# Interface changes in a minibinder against a Chloroflexota protein

The target is a pyridoxamine 5'-phosphate oxidase N-terminal domain-containing protein from Chloroflexota.

Target sequence: MEPVATHTGGIWEAVLRFLSQRSTLTLATADEAGQPYAASLYFVHDDGLRLYFLSSPESRHTRHLLNRPEVAVTIHGEPWDWRTIQGLQLTGRADPVEDPEERARVMARYRAKFRFVEELPQALAHARLYRITPRWVRWIDNTRGFGYRVEWRLG

Starting binder sequence: MSEEERYRELARRILREVLEEEDVSAEEFKAELRRRARGMPLREFLEKIGVKYYIEIYRKARRKGYSEIESSRMADKFIKMLREEYEEARR

The predicted pose of the binder on its target:
Amino acid sequence: MEPVATHTGGIWEAVLRFLSQRSTLTLATADEAGQPYAASLYFVHDDGLRLYFLSSPESRHTRHLLNRPEVAVTIHGEPWDWRTIQGLQLTGRADPVEDPEERARVMARYRAKFRFVEELPQALAHARLYRITPRWVRWIDNTRGFGYRVEWRLG
Amino acid sequence: MSEEERYRELARRILREVLEEEDVSAEEFKAELRRRARGMPLREFLEKIGVKYYIEIYRKARRKGYSEIESSRMADKFIKMLREEYEEARR
Repeated sequence: MEPVATHTGGIWEAVLRFLSQRSTLTLATADEAGQPYAASLYFVHDDGLRLYFLSSPESRHTRHLLNRPEVAVTIHGEPWDWRTIQGLQLTGRADPVEDPEERARVMARYRAKFRFVEELPQALAHARLYRITPRWVRWIDNTRGFGYRVEWRLG
Repeated sequence: MSEEERYRELARRILREVLEEEDVSAEEFKAELRRRARGMPLREFLEKIGVKYYIEIYRKARRKGYSEIESSRMADKFIKMLREEYEEARR
């Protein structure tokens, strides 16, 4: 078991900035038999590294969450130079957002980040909002040196 | 002053500037909030009013030089204050 990670303010802020500049995450889910599945989803985040996505409750990944809310996530760029690799890996759980205050804050962030959603009102009307609550996070950043890693355990 | 109180105060200051640009007084805005709060469910109230002003507060804070984190926190506090107005209006 990895030790509890400590926050370093500047790195934490760099991770949050990185997330602001990325549009999609890859969400890994599994069915009841343990068969893995991955989906690319638009996302927003908050300053506690919770991630949020909109999906139809009928999609395969959201159906998986009904019985297995445990998930893994990756967010990265597409570098062709290993010296510029930056990415986030995380495990946690995904749950629907039920609280109206939380929903309003996240929907505002989502619309600000993805202006194109104004063109898709019907899709937005049928989507449900999900929160990914991280339990473990690894930041990978080769711009700070080969193999640079920081890890956090979030409760 | 707590960090929460600081961001609430900053949110109020930024909101006043947003409202001035729309030629709306703080009193007119509060009256409209109370009227709407009595006329719709909480989720609808927060999304219809909250999303618009969240975005405007965030963007104005960024233009004034606040960081992304600071600007998000100000806008988040506005949503919380908006919920509080809703509850007060229905008391």

All structures and effects on binding are computed, and none has been tested by experiment.

Round 1. With Arg73Tyr/Ile79Asp/Arg83Asn, binding is expected to decrease relative to the starting design, which remains the reference. In the binder's fourth helix, Arg73 originally forms a salt bridge with target Asp47, Ile79 rests against target Arg105, and Arg83 pairs with target Asp99 and Glu101. The variant cannot be placed reliably on the target. Removing positive charges opposite acidic residues is a plausible cause, although the changes are not separated.

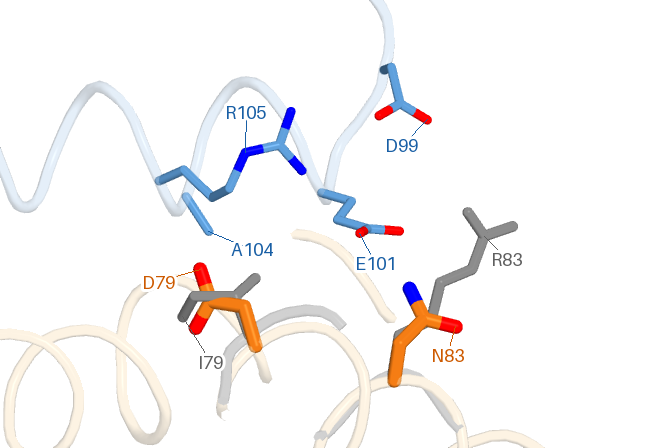
Binder changes Ile79Asp/Arg83Asn, overlaid on the reference pose near target Asp99, Glu101 and Arg105, with old side chains gray, new ones orange and target residues blue. Only one of the repeated predictions is pictured each time, with dashes for its possible hydrogen bonds; the discussion ignores those that don't recur across predictions.

Round 2. Relative to the reference, Glu47Gln/Tyr54Phe is predicted to disfavor complex formation and is dropped. In the binder's third helix, Glu47 forms a salt bridge with target Arg103, and Tyr54 hydrogen-bonds to target Arg109. The changes remove a charge and a hydroxyl suited to those interactions, but the variant has no dependable pose to show whether either loss matters.

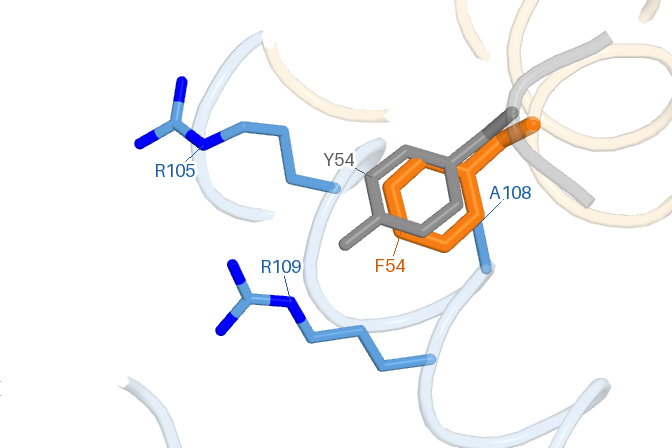
Binder change Tyr54Phe beside target Arg105, Ala108 and Arg109.

Round 3. Under Val24Ile/Tyr54Phe/Ser72Glu, interaction with the target is predicted to be favored, and the variant becomes the reference. Binder Phe54 stays against target Ala108 and Arg109, giving up the tyrosine's hydrogen bond and its contact with Arg105. Binder Ser72 only grazes target Arg109, whereas the longer, acidic Glu72 forms a salt bridge with it, which may more than compensate. Binder loop position 24 has no consistent target contact with either side chain.

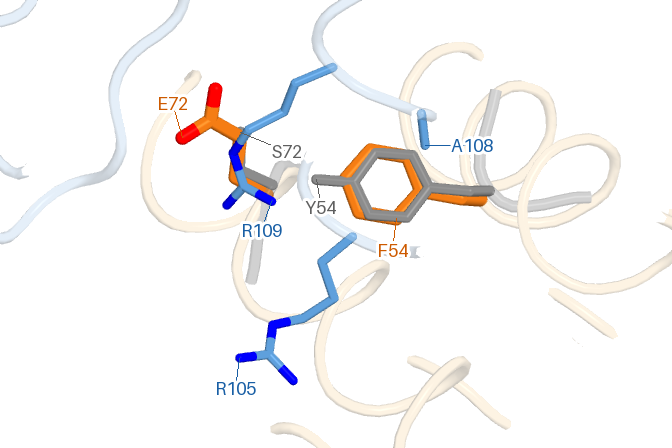
Binder changes Tyr54Phe/Ser72Glu with target Arg105, Ala108 and Arg109.

Round 4. The Leu46Ile/Arg59Asp/Lys80Arg variant shows greatly reduced predicted binding and is discarded. In the reference, binder Leu46 lies against target Pro100 and Glu101, and binder Lys80 also meets Glu101. Binder Arg59 sits near target Arg115, so aspartate might be expected to relieve repulsion. A poorer fit at 46 or 80 could outweigh that relief, but the new contacts are unresolved.

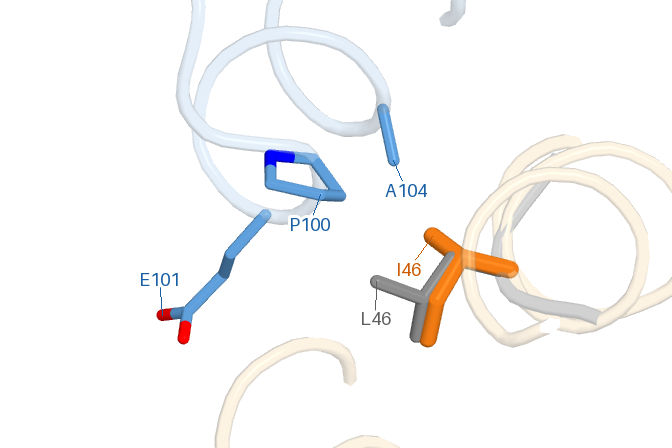
Binder change Leu46Ile, overlaid on the reference pose near target Pro100, Glu101 and Ala104.

Round 5. Val51Ile/Arg73Val/Lys80Arg, set against the reference, is computed to be a much weaker binder and is not kept. Valine cannot reproduce the salt bridge from binder Arg73 to target Asp47, and the other changes enlarge side chains that already touch target Ala108 and Glu101. Lost charge pairing and crowding are both possible, though no reliable complex emerges to distinguish them.

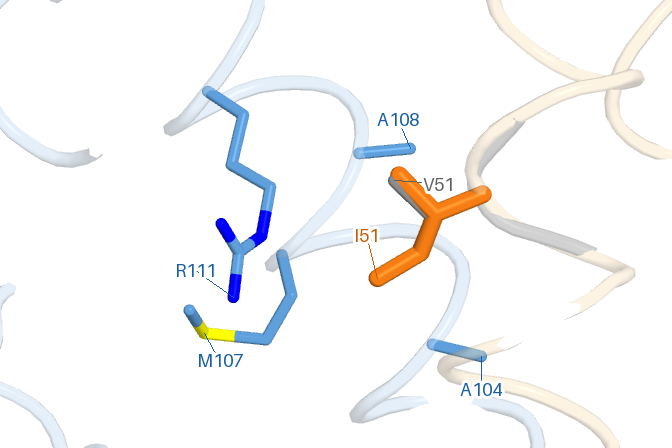
Binder change Val51Ile, overlaid on the reference pose near target Ala104, Met107 and Ala108.

Round 6. For Leu46Phe/Arg59Tyr/Arg73Tyr, the prediction is a large reduction in binding, so the reference stands. The binder again loses its charged partner for target Asp47, and a bulky ring replaces the leucine beside target Pro100 and Glu101. The variant's placement is uncertain, and any benefit of removing the charge near target Arg115 appears insufficient.

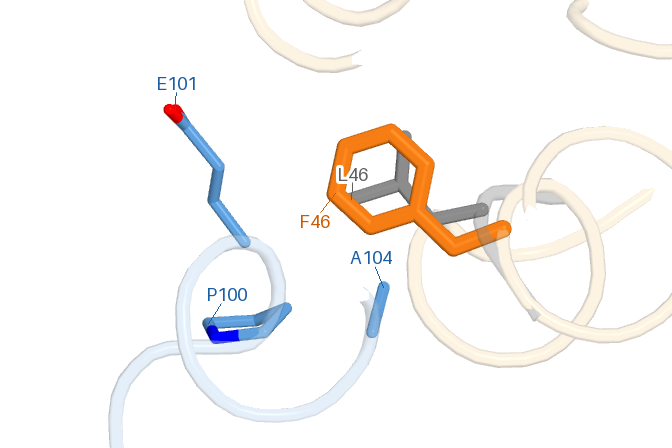
Binder change Leu46Phe, overlaid on the reference pose near target Pro100, Glu101 and Ala104.

Round 7. Once Leu42Pro/Ile55Arg/Arg73Glu is introduced, binding is expected to fall sharply, and the reference is retained. Without a trustworthy pose, each change is suspect. Proline may distort the third helix where binder Leu42 meets target Pro100. Binder Ile55 only brushes target Ala108 and Ala112, and arginine there adds positive charge near an arginine-rich target helix. Binder Glu73 would face target Asp47 with a like charge.

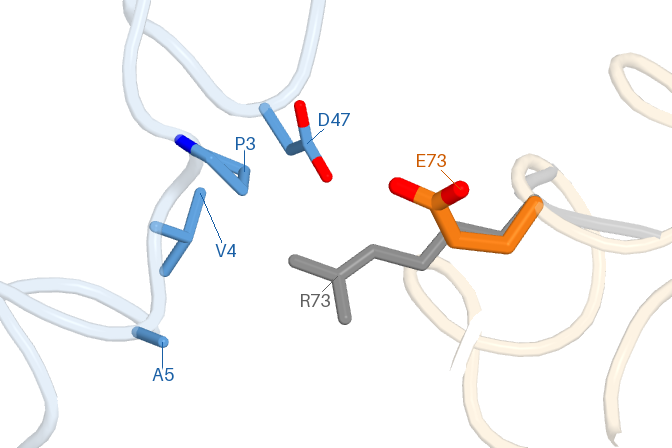
Binder change Arg73Glu, overlaid on the reference pose near target Pro3, Val4, Ala5 and Asp47.

Round 8. Compared with the reference, Arg43Val/Arg59Lys/Arg83Gly is predicted to strongly disfavor complex formation and is set aside. Valine removes the like-charge contact between binder Arg43 and target Arg103, while Lys59 keeps a positive charge. Glycine at 83 removes the side chain that bridges to target Asp99 and Glu101 and may loosen the helix. That seems the likeliest liability, although the bound arrangement is undetermined.

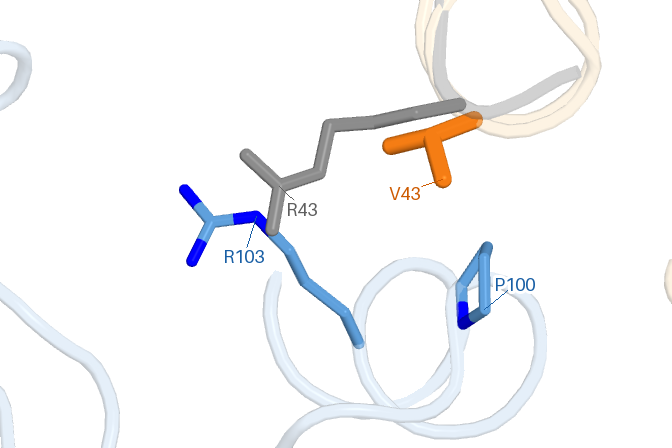
Binder change Arg43Val, overlaid on the reference pose near target Pro100 and Arg103.

Round 9. Under Glu56Lys, the modeled interaction is favored, and the change is carried forward. Neither side chain at this position in the binder's third helix makes lasting contact with the target, so the contacts do not explain the gain. An effect on charge balance within the binder is one possibility.

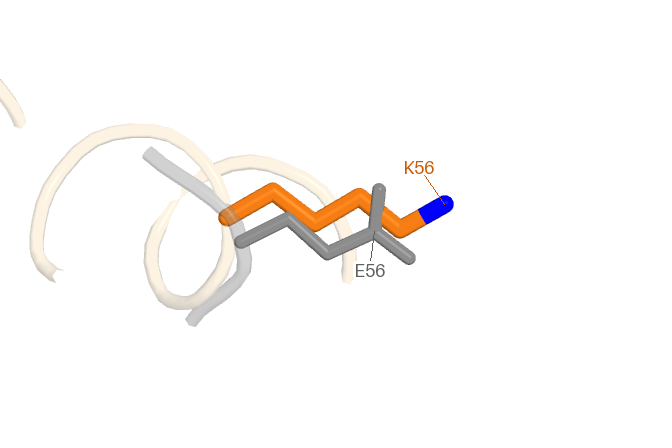
Binder change Glu56Lys, with no target residue close enough to be drawn.

Round 10. The Arg43Glu/Tyr58Lys variant shows improved predicted binding and becomes the reference. Binder Arg43 presses against the similarly charged target Arg103, whereas Glu43 rests on target Pro100. Binder position 58 has no stable target contact before or after. Elsewhere, binder Glu47 loses its packing against target Arg103 and Ala104, and binder Arg59 is no longer close to target Arg115. Reduced repulsion plausibly explains the gain, but a contribution from Lys58 cannot be excluded.

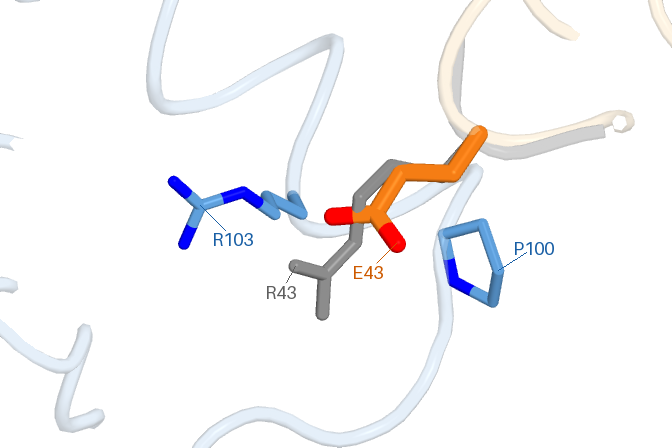
Binder change Arg43Glu beside target Pro100 and Arg103.

Round 11. Arg38Lys, set against the reference, is predicted to be a roughly equivalent binder and is not adopted. The change preserves a positive charge in the binder's second helix, where neither residue steadily engages the target. Binder Ile69 loses contact with target Glu13 at no evident cost.

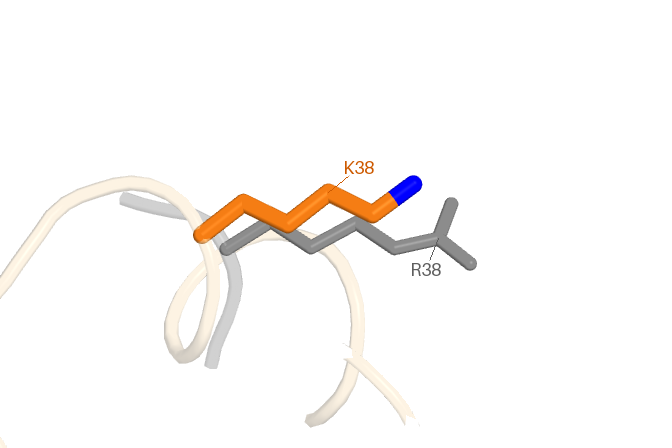
Binder change Arg38Lys, with no target residue near enough to appear.

Round 12. For Arg73Tyr/Ile79Ser/Arg83Asn, the computed result is much weaker binding, and the reference is unchanged. As in round 1, the binder loses the arginines that pair with target Asp47, Asp99 and Glu101, and no well-defined complex results. Using serine instead of aspartate opposite target Arg105 does not rescue the combination, though both also sacrifice the nonpolar bulk of binder Ile79.

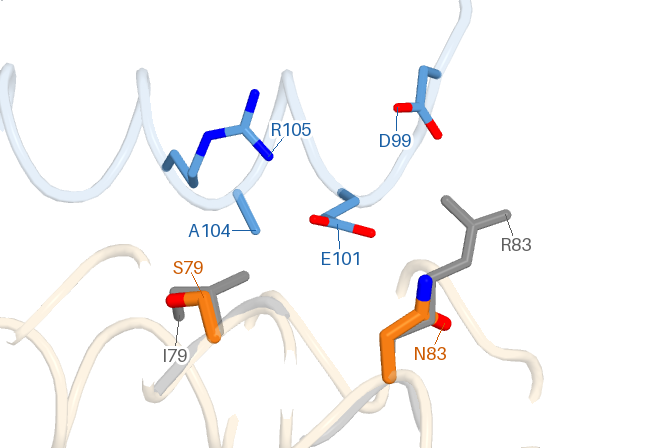
Binder changes Ile79Ser/Arg83Asn, overlaid on the reference pose near target Asp99, Glu101 and Arg105.

Round 13. With Arg38Lys/Glu47Gln/Ala75Gly, binding is expected to increase, and all three changes enter the reference. Binder Glu47 by now only skims target Arg103, whereas neutral Gln47 lies against target Met107. Binder positions 38 and 75 remain without consistent target contacts. Binder Glu72 gains packing against target Arg109 and binder Ile79 against target Ala104, while binder Ile69 leaves target Glu13. Since Arg38Lys alone is neutral, the gain probably involves Gln47, Gly75 or both. Glu47Gln also appears in round 2, where it removes a salt bridge, so its value may depend on context.

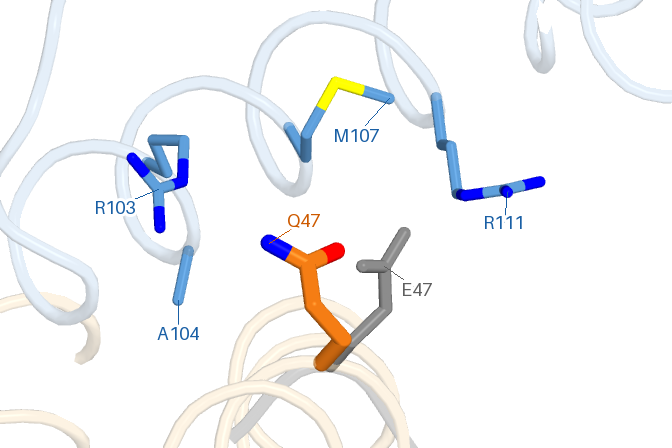
Binder change Glu47Gln among target Arg103, Ala104, Met107 and Arg111.

Round 14. Relative to the reference, Glu43Ala/Gln47Asn/Glu68Lys is modeled as strongly disfavoring complex formation and is dropped. In the current reference, binder Glu43 forms a salt bridge with target Arg103, but Ala43 retains only a glancing contact with target Pro100. The shorter binder Asn47 no longer reaches target Met107. Binder Lys68 meets target Ser20 more fully than Glu68 does, apparently without offsetting these losses.

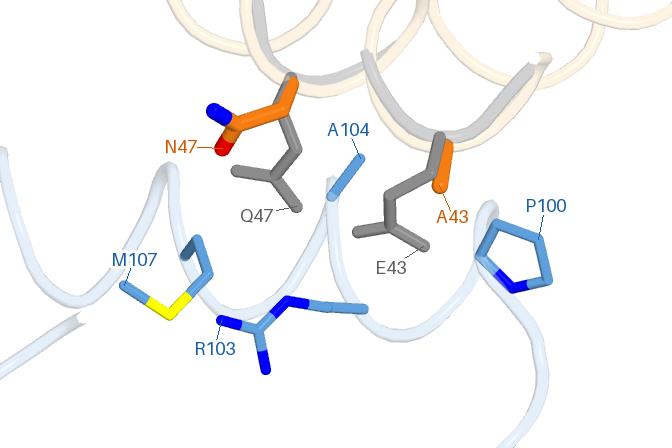
Binder changes Glu43Ala/Gln47Asn with target Pro100, Arg103 and Met107.

Round 15. Under Gln47Tyr/Lys56Gln, the predicted interaction is heavily disfavored, and the reference holds. Binder Tyr47 keeps the contact with target Met107 and adds a hydrogen bond to target Arg111, while binder position 56 still has no steady target partner. These contacts do not account for the decline. Losing the lysine favored in round 9 may contribute, as may the bulk of tyrosine.

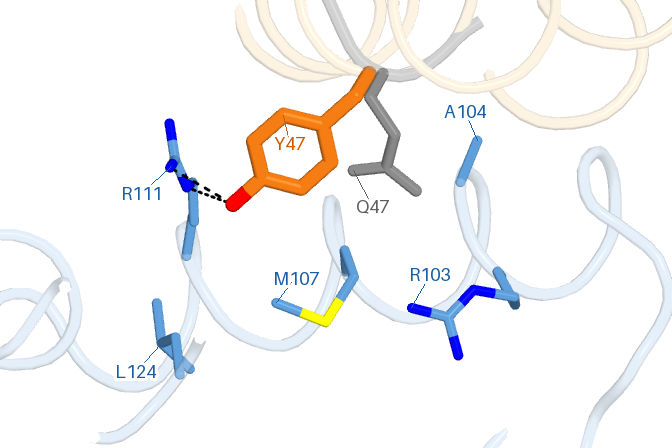
Binder change Gln47Tyr near target Arg103, Met107, Arg111 and Leu124.

Round 16. The Leu42Phe/Glu43Gln/Arg83Glu variant shows greatly reduced computed binding and is not retained. It enlarges the binder residue on target Pro100, neutralizes the partner of target Arg103, and puts a negative charge opposite target Asp99 and Glu101. Disrupted charge pairing is a reasonable inference, although the variant cannot be positioned with confidence.

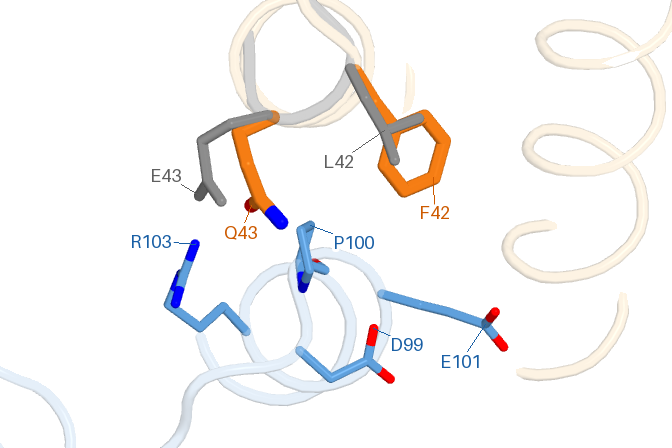
Binder changes Leu42Phe/Glu43Gln, overlaid on the reference pose near target Asp99, Pro100, Glu101 and Arg103.

The best design overall is that of round 13, which has a confidently modeled interface and is predicted to bind far better than the start. It carries Val24Ile/Arg38Lys/Arg43Glu/Glu47Gln/Tyr54Phe/Glu56Lys/Tyr58Lys/Ser72Glu/Ala75Gly.

Final binder sequence: MSEEERYRELARRILREVLEEEDISAEEFKAELRRRAKGMPLEEFLQKIGVKYFIKIKRKARRKGYSEIESERMGDKFIKMLREEYEEARR

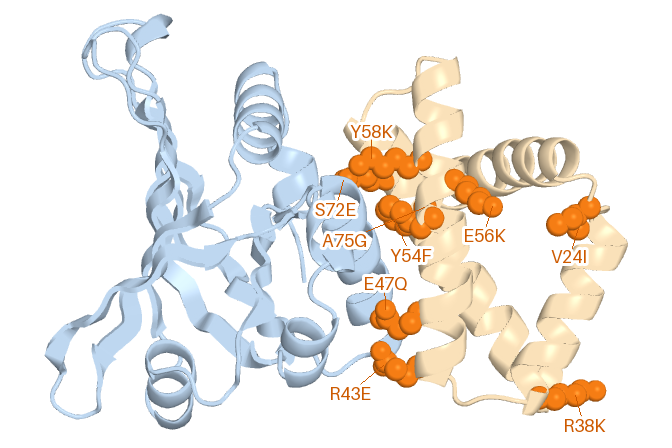
The whole final complex, with the target pale blue, the binder pale orange and side chains that differ from the start as orange spheres.

The predictions favor a binder whose third and fourth helices complement the target's charges, chiefly from Asp99 to Arg109. Acidic binder residues suit the target's arginines, with Glu43 facing Arg103, and Glu72 and Asp76 facing Arg109. Binder arginines suit the acidic sites, with Arg73 facing target Asp47 and Arg83 facing target Asp99 and Glu101, the latter also touched by binder Lys80. Every variant replacing either arginine is predicted to bind worse, although each carries other changes too.

Between these charges, the models favor largely nonpolar packing: binder Leu42 and Leu46 at target Pro100, Val51 and Phe54 around target Ala108, Ile79 at target Ala104 and Arg105, and Ile69 at target Leu16. The preferred design also has a neutral glutamine at 47, long enough to reach target Met107, and a lysine at 56 that helps without direct contact. The predictions argue against like charges across the interface and against removing the retained salt bridges. More tentatively, since these changes never occur alone, they discourage proline at binder position 42, aromatic rings at 42, 46 or 47, and small polar residues at 79.